The target is a serine aminopeptidase S33 domain-containing protein from Bacillaceae, and the sequence used here may be just one domain of it. The site is a stretch of loop near its N-terminus, together with neighboring strand and helix residues, where hydrophobic side chains lie among charged ones.

Target sequence: MHIRPAKELFLKGNDKGILLLHSYTSHTRDMKKLAEYLNKQIDCTCYVPLFNGHGEQSESLLTTTIHDWWKDVQEAYDFLQTQGVKKISVIGLSVGGIFTLKLAQEKPIDRLIVMSVPKDRTP

The binder is a nanobody, starting from this sequence: QVQLQESGGGLVQAGGSLRLSCAASGRTDRLVLMGWFRQAPGKEREFVAAISWDLDRIKYVDSVKGRFTISRDNSKNTVYLEMNSLKPEDTAVYYCGADDIYVTGAIYEEDYDYWGQGTQVTVSS

Here is the predicted structure of the unmutated complex.
């Protein structure tokens, strides 16, 4: 079985940009499906950055800081701005939700969605 | 809605060089990923190289690092594979793939929706 780390994804669309932020440890399948869905349904330009983006190298969590992840988020926002989008909305899962809220304090964001709920829950 | 055409294949002596081209036509404005795969007789199609110019990402399979170079032209519709120091084990049909979605690594066939018909590369010993 081949276990893949979190994925960087990019889809070109119209001038509406959507930045999708997931945590270092989150499952990537939901962000890929969500990005594809949004691109197909509303023709938006979607970007999912890779937070452990030190070249897919295995890196101890002890050597990675919140500042490195925040830098990746800021660069992802700036990258999306270079793609001709007029408005940027952000969707954040778990720790990506924290960065979404922080980004909203510093950058223009059209809409934001924060999801921090665990995957499996019992009623 | 995207057509891919490979060219530049042929017969070459070991140690020689070839440059493959892959021209994309049709609805190419959304392409973000292009790559090369190859298939030797009796083997599965294997990844060779990929490029996403918007993200400035390039990936090679280890066996070709330092020998092959993937690049694109200014129009972003043509991708090249410059193959140097060719070996008999590089003999295969080379296929160009493309997609509207970039995925980390982009090393699997399922990462690509569009495919060319292939061009034969034969390296004689």
């Amino acid at each position: 079985m081949h276990i893949r780390p979190a994925k960087e994804l990019f889809l070109k669309g119209n001038d509406k940009g959507i930045l999708l932020l997931h945590s270092y440890t989150s499952h990537t399948r939901d962000m890929k499906k969500l990005a594809e869905y949004l691109n197909k349904q509303i023709d938006c330009t979607c970007y999912v950055p890779l937070f452990n983006g030190h070249g897919e190298q295995s890196e101890s969590l002890l050597t990675t800081t919140i500042h490195d992840w925040w830098k990746d988020v800021q660069e992802a926002y700036d990258f999306l701005q270079t793609q001709g989008v007029k408005k940027i909305s952000v969707i954040g899962l778990s720790v990506g939700g924290i960065f979404t809220l922080k980004l909203a304090q510093e950058k223009p964001i059209d809409r934001l969605i924060v999801m921090s709920v665990p995957k499996d829950r019992t009623p | 809605q995207v057509q891919l055409q490979e060219s530049g294949g042929g017969l070459v002596q070991a140690g020689g060089s070839l440059r493959l081209s892959c021209a994309a036509s049709g609805r190419t404005d959304r392409l973000v990923l292009m790559g090369w795969f190859r298939q030797a007789p009796g083997k599965e199609r294997e990844f060779v190289a990929a490029i996403s110019w918007d993200l400035d990402r390039i990936k090679y399979v280890d066996s070709v690092k330092g020998r092959f170079t993937i690049s694109r032209d200014n129009s972003k519709n043509t991708v090249y594979l410059e193959m140097n120091s060719l070996k008999p084990e590089d003999t295969a049909v080379y296929y160009c793939g493309a997609d509207d979605i970039y995925v980390t690594g982009a090393i699997y066939e399922e990462d690509y929706d569009y495919w060319g018909q292939g061009t034969q590369v034969t390296v004689s010993s």

Residues are numbered sequentially along each chain, not by an antibody scheme. Nothing here is measured: every structure and outcome is a prediction. Each variant is made from the best design so far, the incumbent, and compared with it.

At the start, the nanobody's CDR3 loop runs alongside the target, its Tyr102 and Thr104 making backbone-to-backbone hydrogen bonds with target Phe10 and Glu8. In CDR2, Leu55 rests against a group of aromatic rings. Binder Arg30, Asp54 and Arg57 form salt bridges with target Asp43, Lys12 and Glu8, respectively.

Variant 1 combines Asp29Glu in CDR1 with Val103Ile and Thr104Ser in CDR3. Asp29 grazes target Lys12, Val103 lies against target Lys7 and Leu9, and Thr104 contacts target Arg4, Lys7 and Glu8. Computed binding goes down. The variant cannot be placed reliably on the target, so no contact explains why such conservative mutations cost anything.

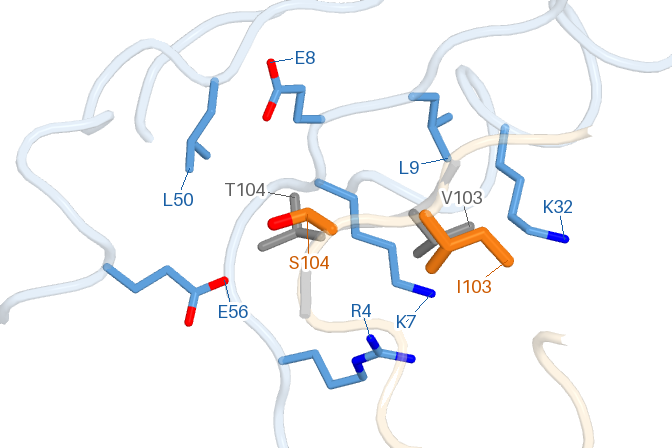
Val103Ile and Thr104Ser are laid onto the earlier pose near target Lys7, Glu8 and Leu9, with old side chains gray, new ones orange and target residues blue. Dashes in these pictures mark polar contacts in a single prediction; some don't hold up in repeat predictions, and the text doesn't count them.

Variant 2 makes Tyr102Thr and Thr104Gln, at the positions that pair with the target's backbone and also lean on its Glu8 and Lys7. The modelled interaction gets weaker, and the binding geometry is uncertain. Both new residues can still form backbone hydrogen bonds, so side-chain shape may help hold the loop in register.

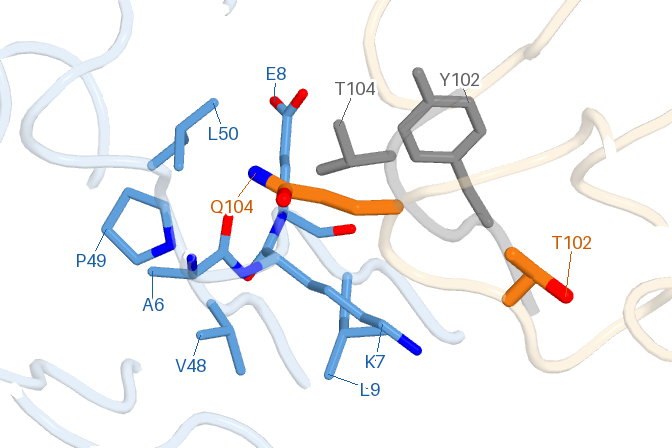
Tyr102Thr and Thr104Gln are overlaid on the earlier pose beside target Lys7, Glu8 and Leu9.

Variant 3 pairs Arg30Pro with Tyr102Val. Arg30, in CDR1, lies along target Lys12 and Gly13 as it reaches Asp43, while Tyr102 contacts target Glu8 and Phe10. The result is a predicted loss, with no dependable structure. Proline cannot make the salt bridge and valine offers less surface than tyrosine, and either could be responsible.

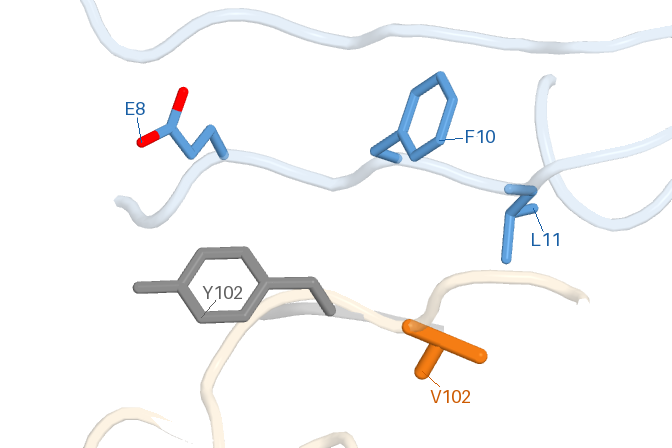
Tyr102Val is shown with target Glu8, Phe10 and Leu11.

Variant 4 brings Asp54Asn in CDR2 and Asp100Arg and Ile107Thr in CDR3. Asp54 touches target Phe10 and pairs with Lys12, Asp100 skims target Phe10 through Lys12, and Ile107 has no lasting contact. Computed binding goes up sharply, and this becomes the incumbent. Asn54 keeps Phe10 and trades the salt bridge for a hydrogen bond to target Gln83, while Arg100 hydrogen-bonds to target Asn39. Thr107 stays uninvolved, and binder Val32 loses touch with target Lys12. The new bonds may account for the gain, as may shedding two negative charges at a site with several acidic residues, but the mutations' shares cannot be separated.

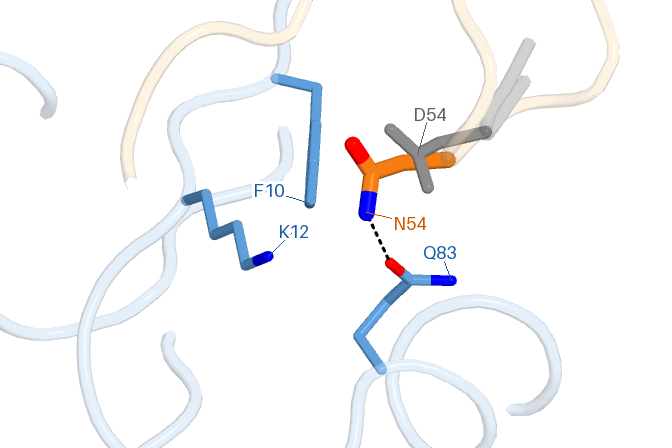
Asp54Asn is shown with target Phe10, Lys12 and Gln83.

Variant 5 replaces two arginines through Arg30Thr and Arg100Trp. Their polar partners on the target are Asp43 and Asn39. The calculation strongly disfavors the pair and settles on no clear pose. Threonine is short and neutral and tryptophan bulky, so lost reach and lost positive charge are both plausible causes.

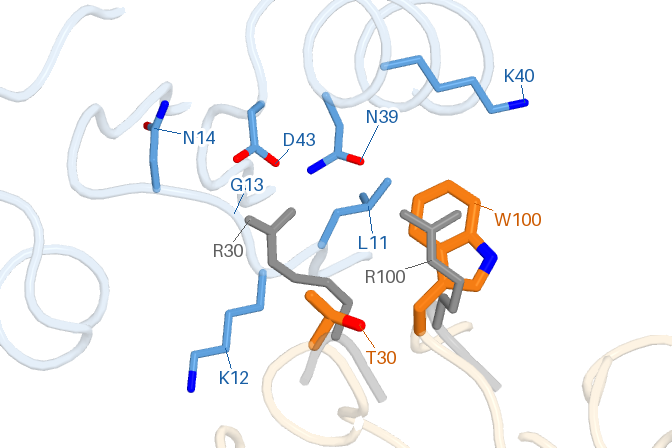
Arg30Thr and Arg100Trp appear with target Lys12, Asn39 and Asp43.

Variant 6 carries Asp29Trp, Leu55Ser and Val103Asn. Asp29 is peripheral, Leu55 nestles against target Phe10, Tyr47 and Phe79, and Val103 touches target Leu9. A large predicted loss follows. The new contacts are uncertain, but putting polar side chains against two hydrophobic patches probably gives up useful burial.

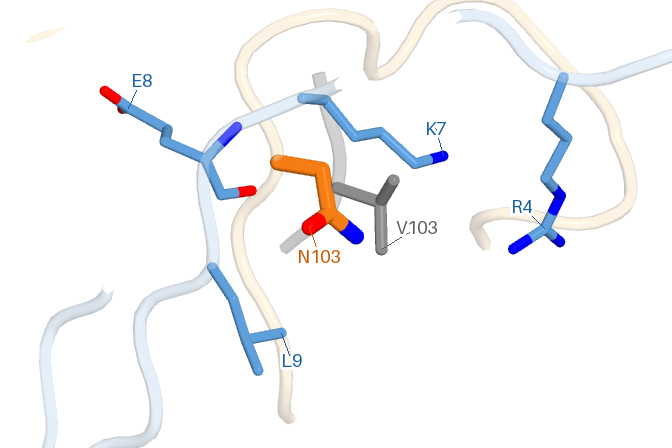
Val103Asn appears beside target Lys7, Glu8 and Leu9.

Variant 7 spans all three CDRs with Arg30Glu, Leu55Gly and Tyr108Asn. On the target, the old residues engage Asp43, the aromatic patch, and His2 and Arg4, respectively. The modelled interaction gets much weaker, leaving no trustworthy pose. Glutamate would be expected to repel Asp43, and glycine has no side chain to cover the rings.

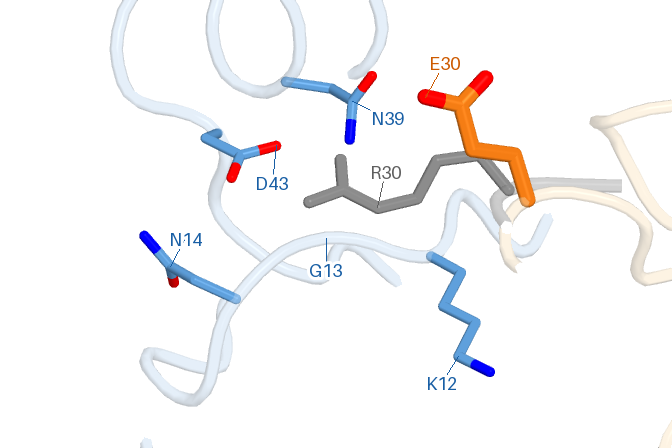
Arg30Glu is drawn with target Lys12, Gly13 and Asp43.

Variant 8 makes Asp29Ile, Ile101Val and Tyr102Phe. Asp29 brushes target Lys12, Ile101 sits against target Leu11 and Glu36, and Tyr102 meets target Glu8 and Phe10. Computed binding falls steeply, and the nanobody's placement is unclear. The CDR3 mutations remove only a methyl and a hydroxyl group, so either that fit is exacting or isoleucine at 29 disturbs CDR1; the cause remains open.

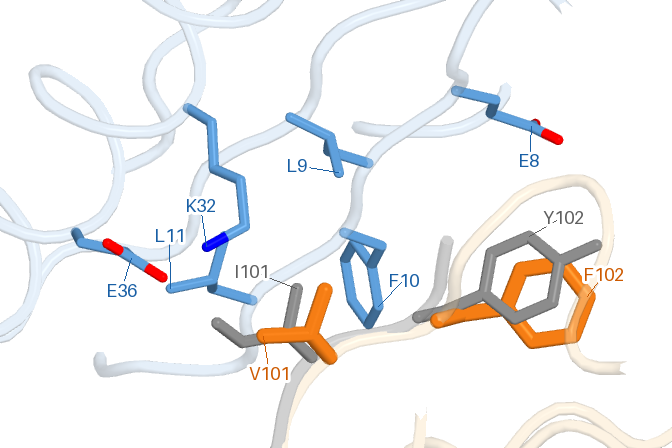
Ile101Val and Tyr102Phe are laid onto the earlier pose near target Glu8, Phe10, Leu11 and Glu36.

Variant 9 moves along CDR3 to Tyr108Trp and Glu110Tyr. Tyr108 rests on target His2 and Arg4, and Glu110 only just reaches Arg4. These mutations are predicted to impair binding severely. There is no reliable structure to inspect, though the larger rings might crowd the target's N-terminus or reshape CDR3.

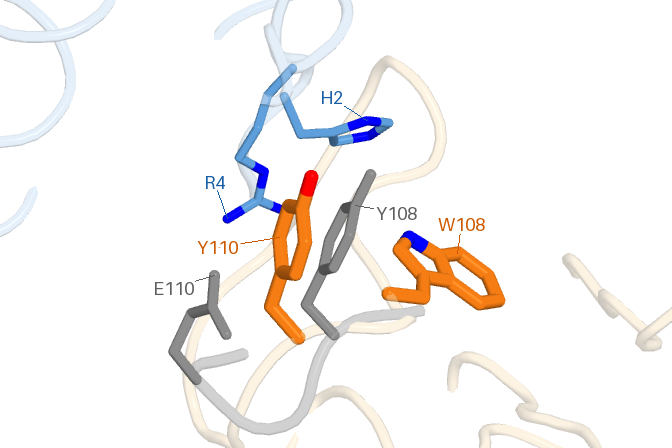
Tyr108Trp and Glu110Tyr are overlaid on the earlier pose with target His2 and Arg4.

Variant 10 consists of Val103Ile and Thr104Ser. In the incumbent, Val103 touches target Leu9, while Thr104 leans on target Lys7 and bonds to the backbone of Glu8. The modelled interaction gets stronger, and both mutations are carried forward. Ile103 stays on Leu9, and Ser104 keeps the Glu8 bonds without the Lys7 contact. Binder Arg100 loses its hydrogen bond to target Asn39. Isoleucine may fill the space better, although the contacts do not establish that. The same pair was in variant 1, so the different outcome presumably reflects the absence of Asp29Glu or the mutations adopted since.

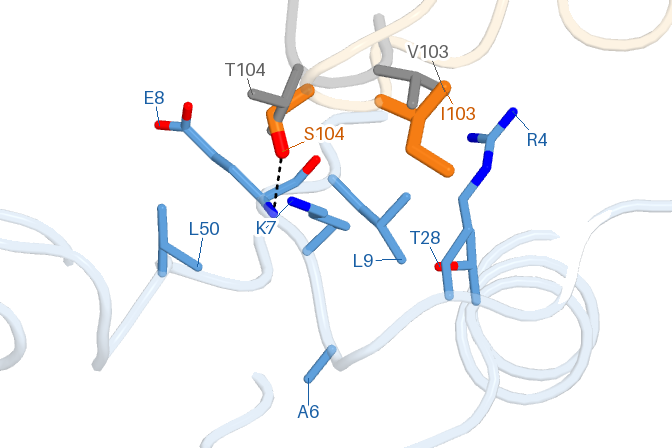
Val103Ile and Thr104Ser are shown with target Lys7, Glu8 and Leu9.

Variant 11 introduces Ile101Tyr and Tyr108Thr. Ile101 now contacts target Leu11, Lys32 and Glu36, and Tyr108 still meets target His2 and Arg4. The calculation disfavors the change. Tyr101 keeps Leu11 and Glu36 but not Lys32, Thr108 makes no lasting contact, and binder Asp111 loses a salt bridge to target Arg4. New contacts from binder Asn54 to target Phe79 and binder Ser104 to target Lys7 apparently do not compensate. A flat ring may suit position 101 less well than a branched chain.

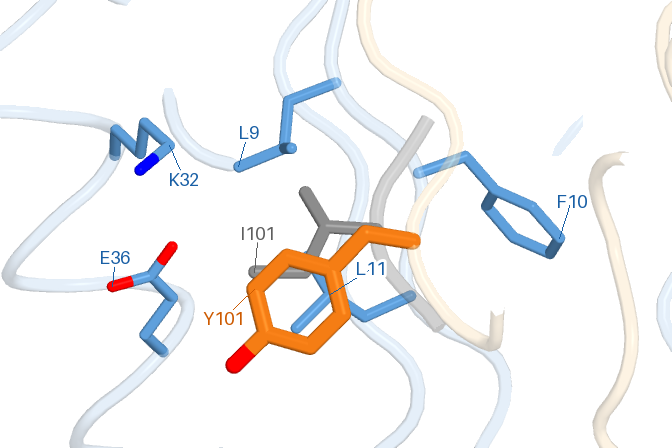
Ile101Tyr is drawn among target Leu11, Lys32 and Glu36.

Variant 12 joins Leu55Met to Tyr102Ile. Leu55 touches target Glu8, Tyr47 and Phe79, and Tyr102 lies on Glu8 while bonding to the target backbone at Phe10. Computed binding drops a long way, with no well-defined complex. Both replacements are hydrophobic, which suggests that shape matters too at one or both positions.

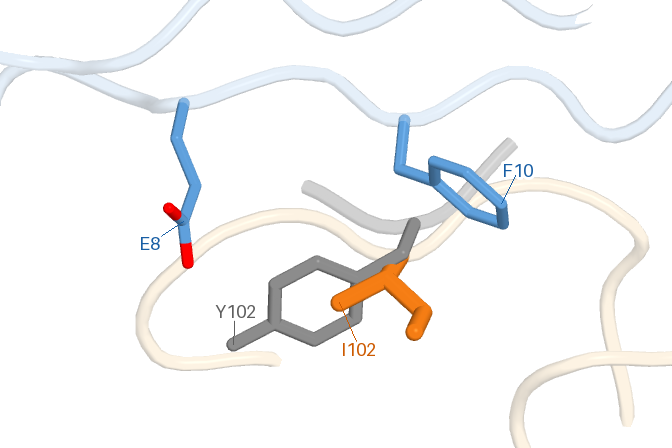
Tyr102Ile appears with target Glu8 and Phe10.

Variant 13 makes Leu55Asp, at the same aromatic patch, and Asp111Glu, at the CDR3 residue paired with target Arg4. The predicted loss is large and the pose unresolved. A carboxylate facing the target's rings and its acidic Glu8 seems the likelier problem, though the longer side chain at 111 may contribute.

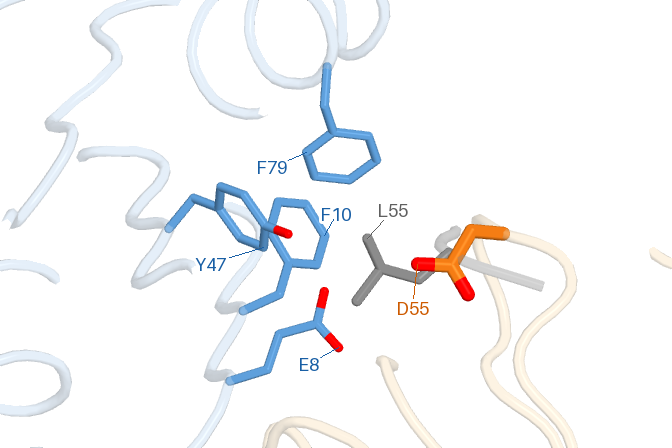
Leu55Asp is laid onto the earlier pose near target Glu8, Phe10, Tyr47 and Phe79.

Variant 14 pairs Trp53Leu in CDR2 with Glu110Asp in CDR3. Trp53 has no persistent contact, and Glu110 now hydrogen-bonds to target His2. The pair is predicted to improve binding and becomes the incumbent. Neither new residue holds on to the target, and binder Tyr108 and Asp111 also let go of its N-terminus. Meanwhile binder Asn54 gains contact with target Phe79, and binder Tyr102 settles against target Phe10. The effect looks indirect, perhaps a reseating of the loops on the center of the site.

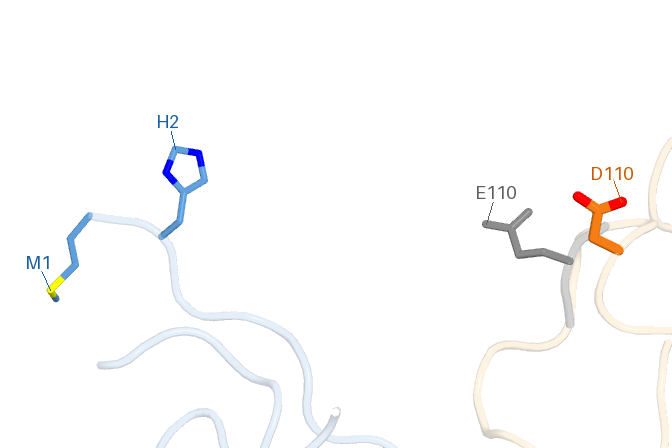
Glu110Asp is shown with target Met1 and His2.

Variant 15 installs three aromatics: Arg30Tyr, Leu55Trp and Ser104Tyr. Arg30 pairs with target Asp43, Leu55 covers target Tyr47 and Phe79, and Ser104 bonds to target Glu8. The modelled interaction becomes far weaker, and no convincing arrangement emerges. Tyrosine cannot replace the salt bridge, and the rings at 55 and 104 may be too big.

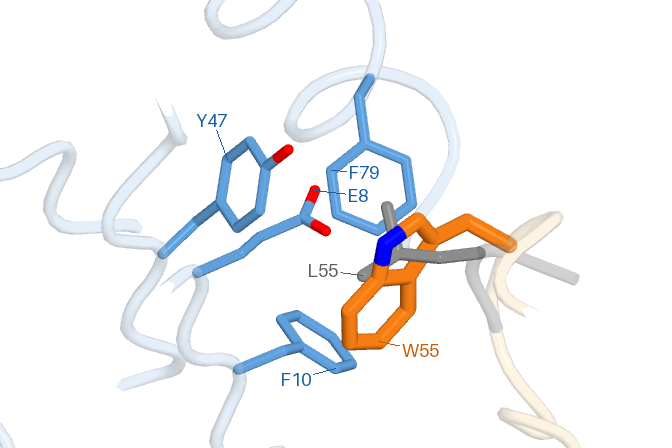
Leu55Trp is overlaid on the earlier pose beside target Phe10, Tyr47 and Phe79.

Variant 16 carries Asp29Glu, Tyr102Arg and Ile103Leu. Asp29 still grazes target Lys12, Tyr102 lies over target Glu8 and Phe10, and Ile103 reaches target Lys7, Leu9 and Lys32. This set is heavily disfavored by the calculation, and its contacts cannot be read with confidence. Arginine might pair with Glu8 in principle, but it is probably a poor substitute for a ring against Phe10.

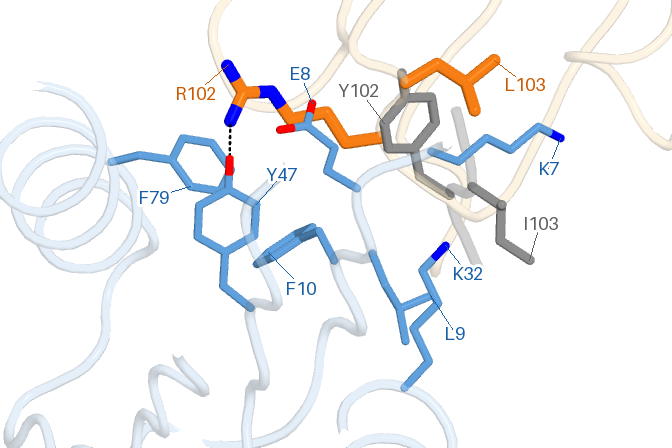
Tyr102Arg and Ile103Leu appear with target Glu8, Leu9, Phe10 and Lys32.

Variant 17 combines Asp29Glu with Ile103Tyr and Ser104Gly. Asp29 and Ile103 have the contacts just described, and Ser104 holds the backbone of target Glu8 through both its own backbone and its hydroxyl. Computed binding is essentially unchanged, so the incumbent stays. Glu29 remains marginal, while Tyr103 keeps isoleucine's partners and adds a hydrogen bond to target Thr28. Gly104 retains only the backbone bond, and binder Tyr102 no longer rests against target Phe10. The gains and losses may simply cancel.

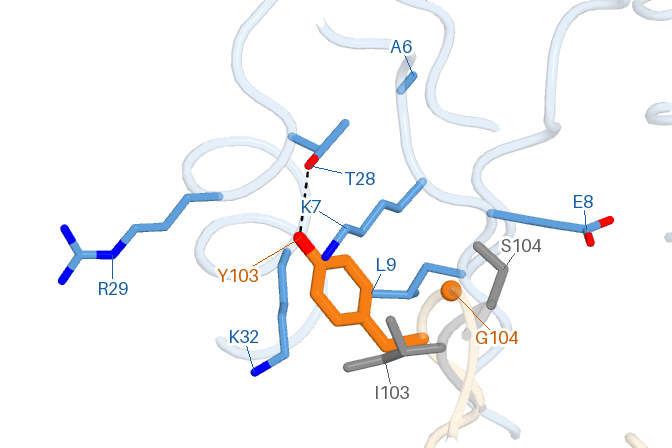
Ile103Tyr and Ser104Gly are drawn with target Lys7, Glu8, Leu9, Thr28 and Lys32.

Variant 18 makes Asn54Asp, Arg100Glu and Ser104Thr. Asn54 touches target Phe10 and Phe79 and bonds to Gln83, Arg100 lightly contacts target Phe10 through Lys12 and Asn39, and Ser104 holds target Glu8. Computed binding goes down sharply. Asp54 regains the Lys12 salt bridge but loses Gln83, Glu100 stays marginal, and Thr104 keeps the Glu8 bonds and touches target Lys7. Binder Arg30 and Val32 gain contacts with target Lys12, while binder Tyr102 loses its packing against Phe10. This mirrors variant 4 and suggests that acid at 54, 100 or both is costly, even with a salt bridge on offer.

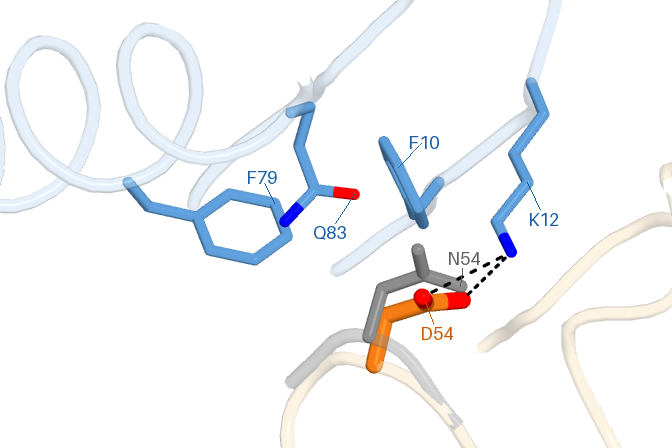
Asn54Asp is shown with target Phe10, Lys12, Phe79 and Gln83.

The best design overall is variant 14, which carries Trp53Leu, Asp54Asn, Asp100Arg, Val103Ile, Thr104Ser, Ile107Thr and Glu110Asp. Its predicted binding is far better than that of the starting design, and its interface is modelled with moderate confidence.

Final sequence: QVQLQESGGGLVQAGGSLRLSCAASGRTDRLVLMGWFRQAPGKEREFVAAISLNLDRIKYVDSVKGRFTISRDNSKNTVYLEMNSLKPEDTAVYYCGADRIYISGATYEDDYDYWGQGTQVTVSS

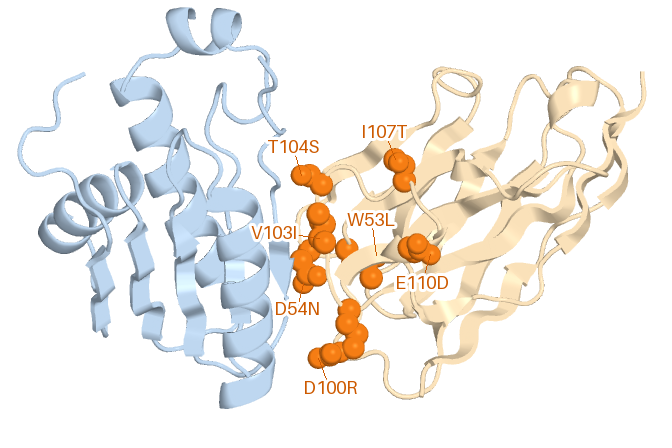
The final complex is shown whole, with the target pale blue, the binder pale orange and side chains that differ from the start as orange spheres.

The predictions favor a binder whose CDR3 pairs with the backbone of target Glu8 and Phe10. Along that loop they prefer isoleucine at 101 against target Leu11 and Glu36, tyrosine at 102, a largely hydrophobic residue such as isoleucine at 103 over target Leu9, and a small residue such as serine at 104. In CDR2, they favor Leu55 against target Tyr47 and Phe79 and a neutral amide at 54 bonding to target Gln83. Binder Arg30 and Arg57 supply positive charge for target Asp43 and Glu8, although Arg57 is never varied. Contacts with target His2 and Arg4 appear dispensable.

The calculation disfavors acidic residues at binder positions 54 and 100 together, variants with large side chains at 104, and every variant that replaces Arg30, Leu55, Ile101 or Tyr102, even conservatively. Because the mutations always come in groups, each of these positional preferences is an inference, best supported where several different replacements point the same way, as at 30, 55 and 102.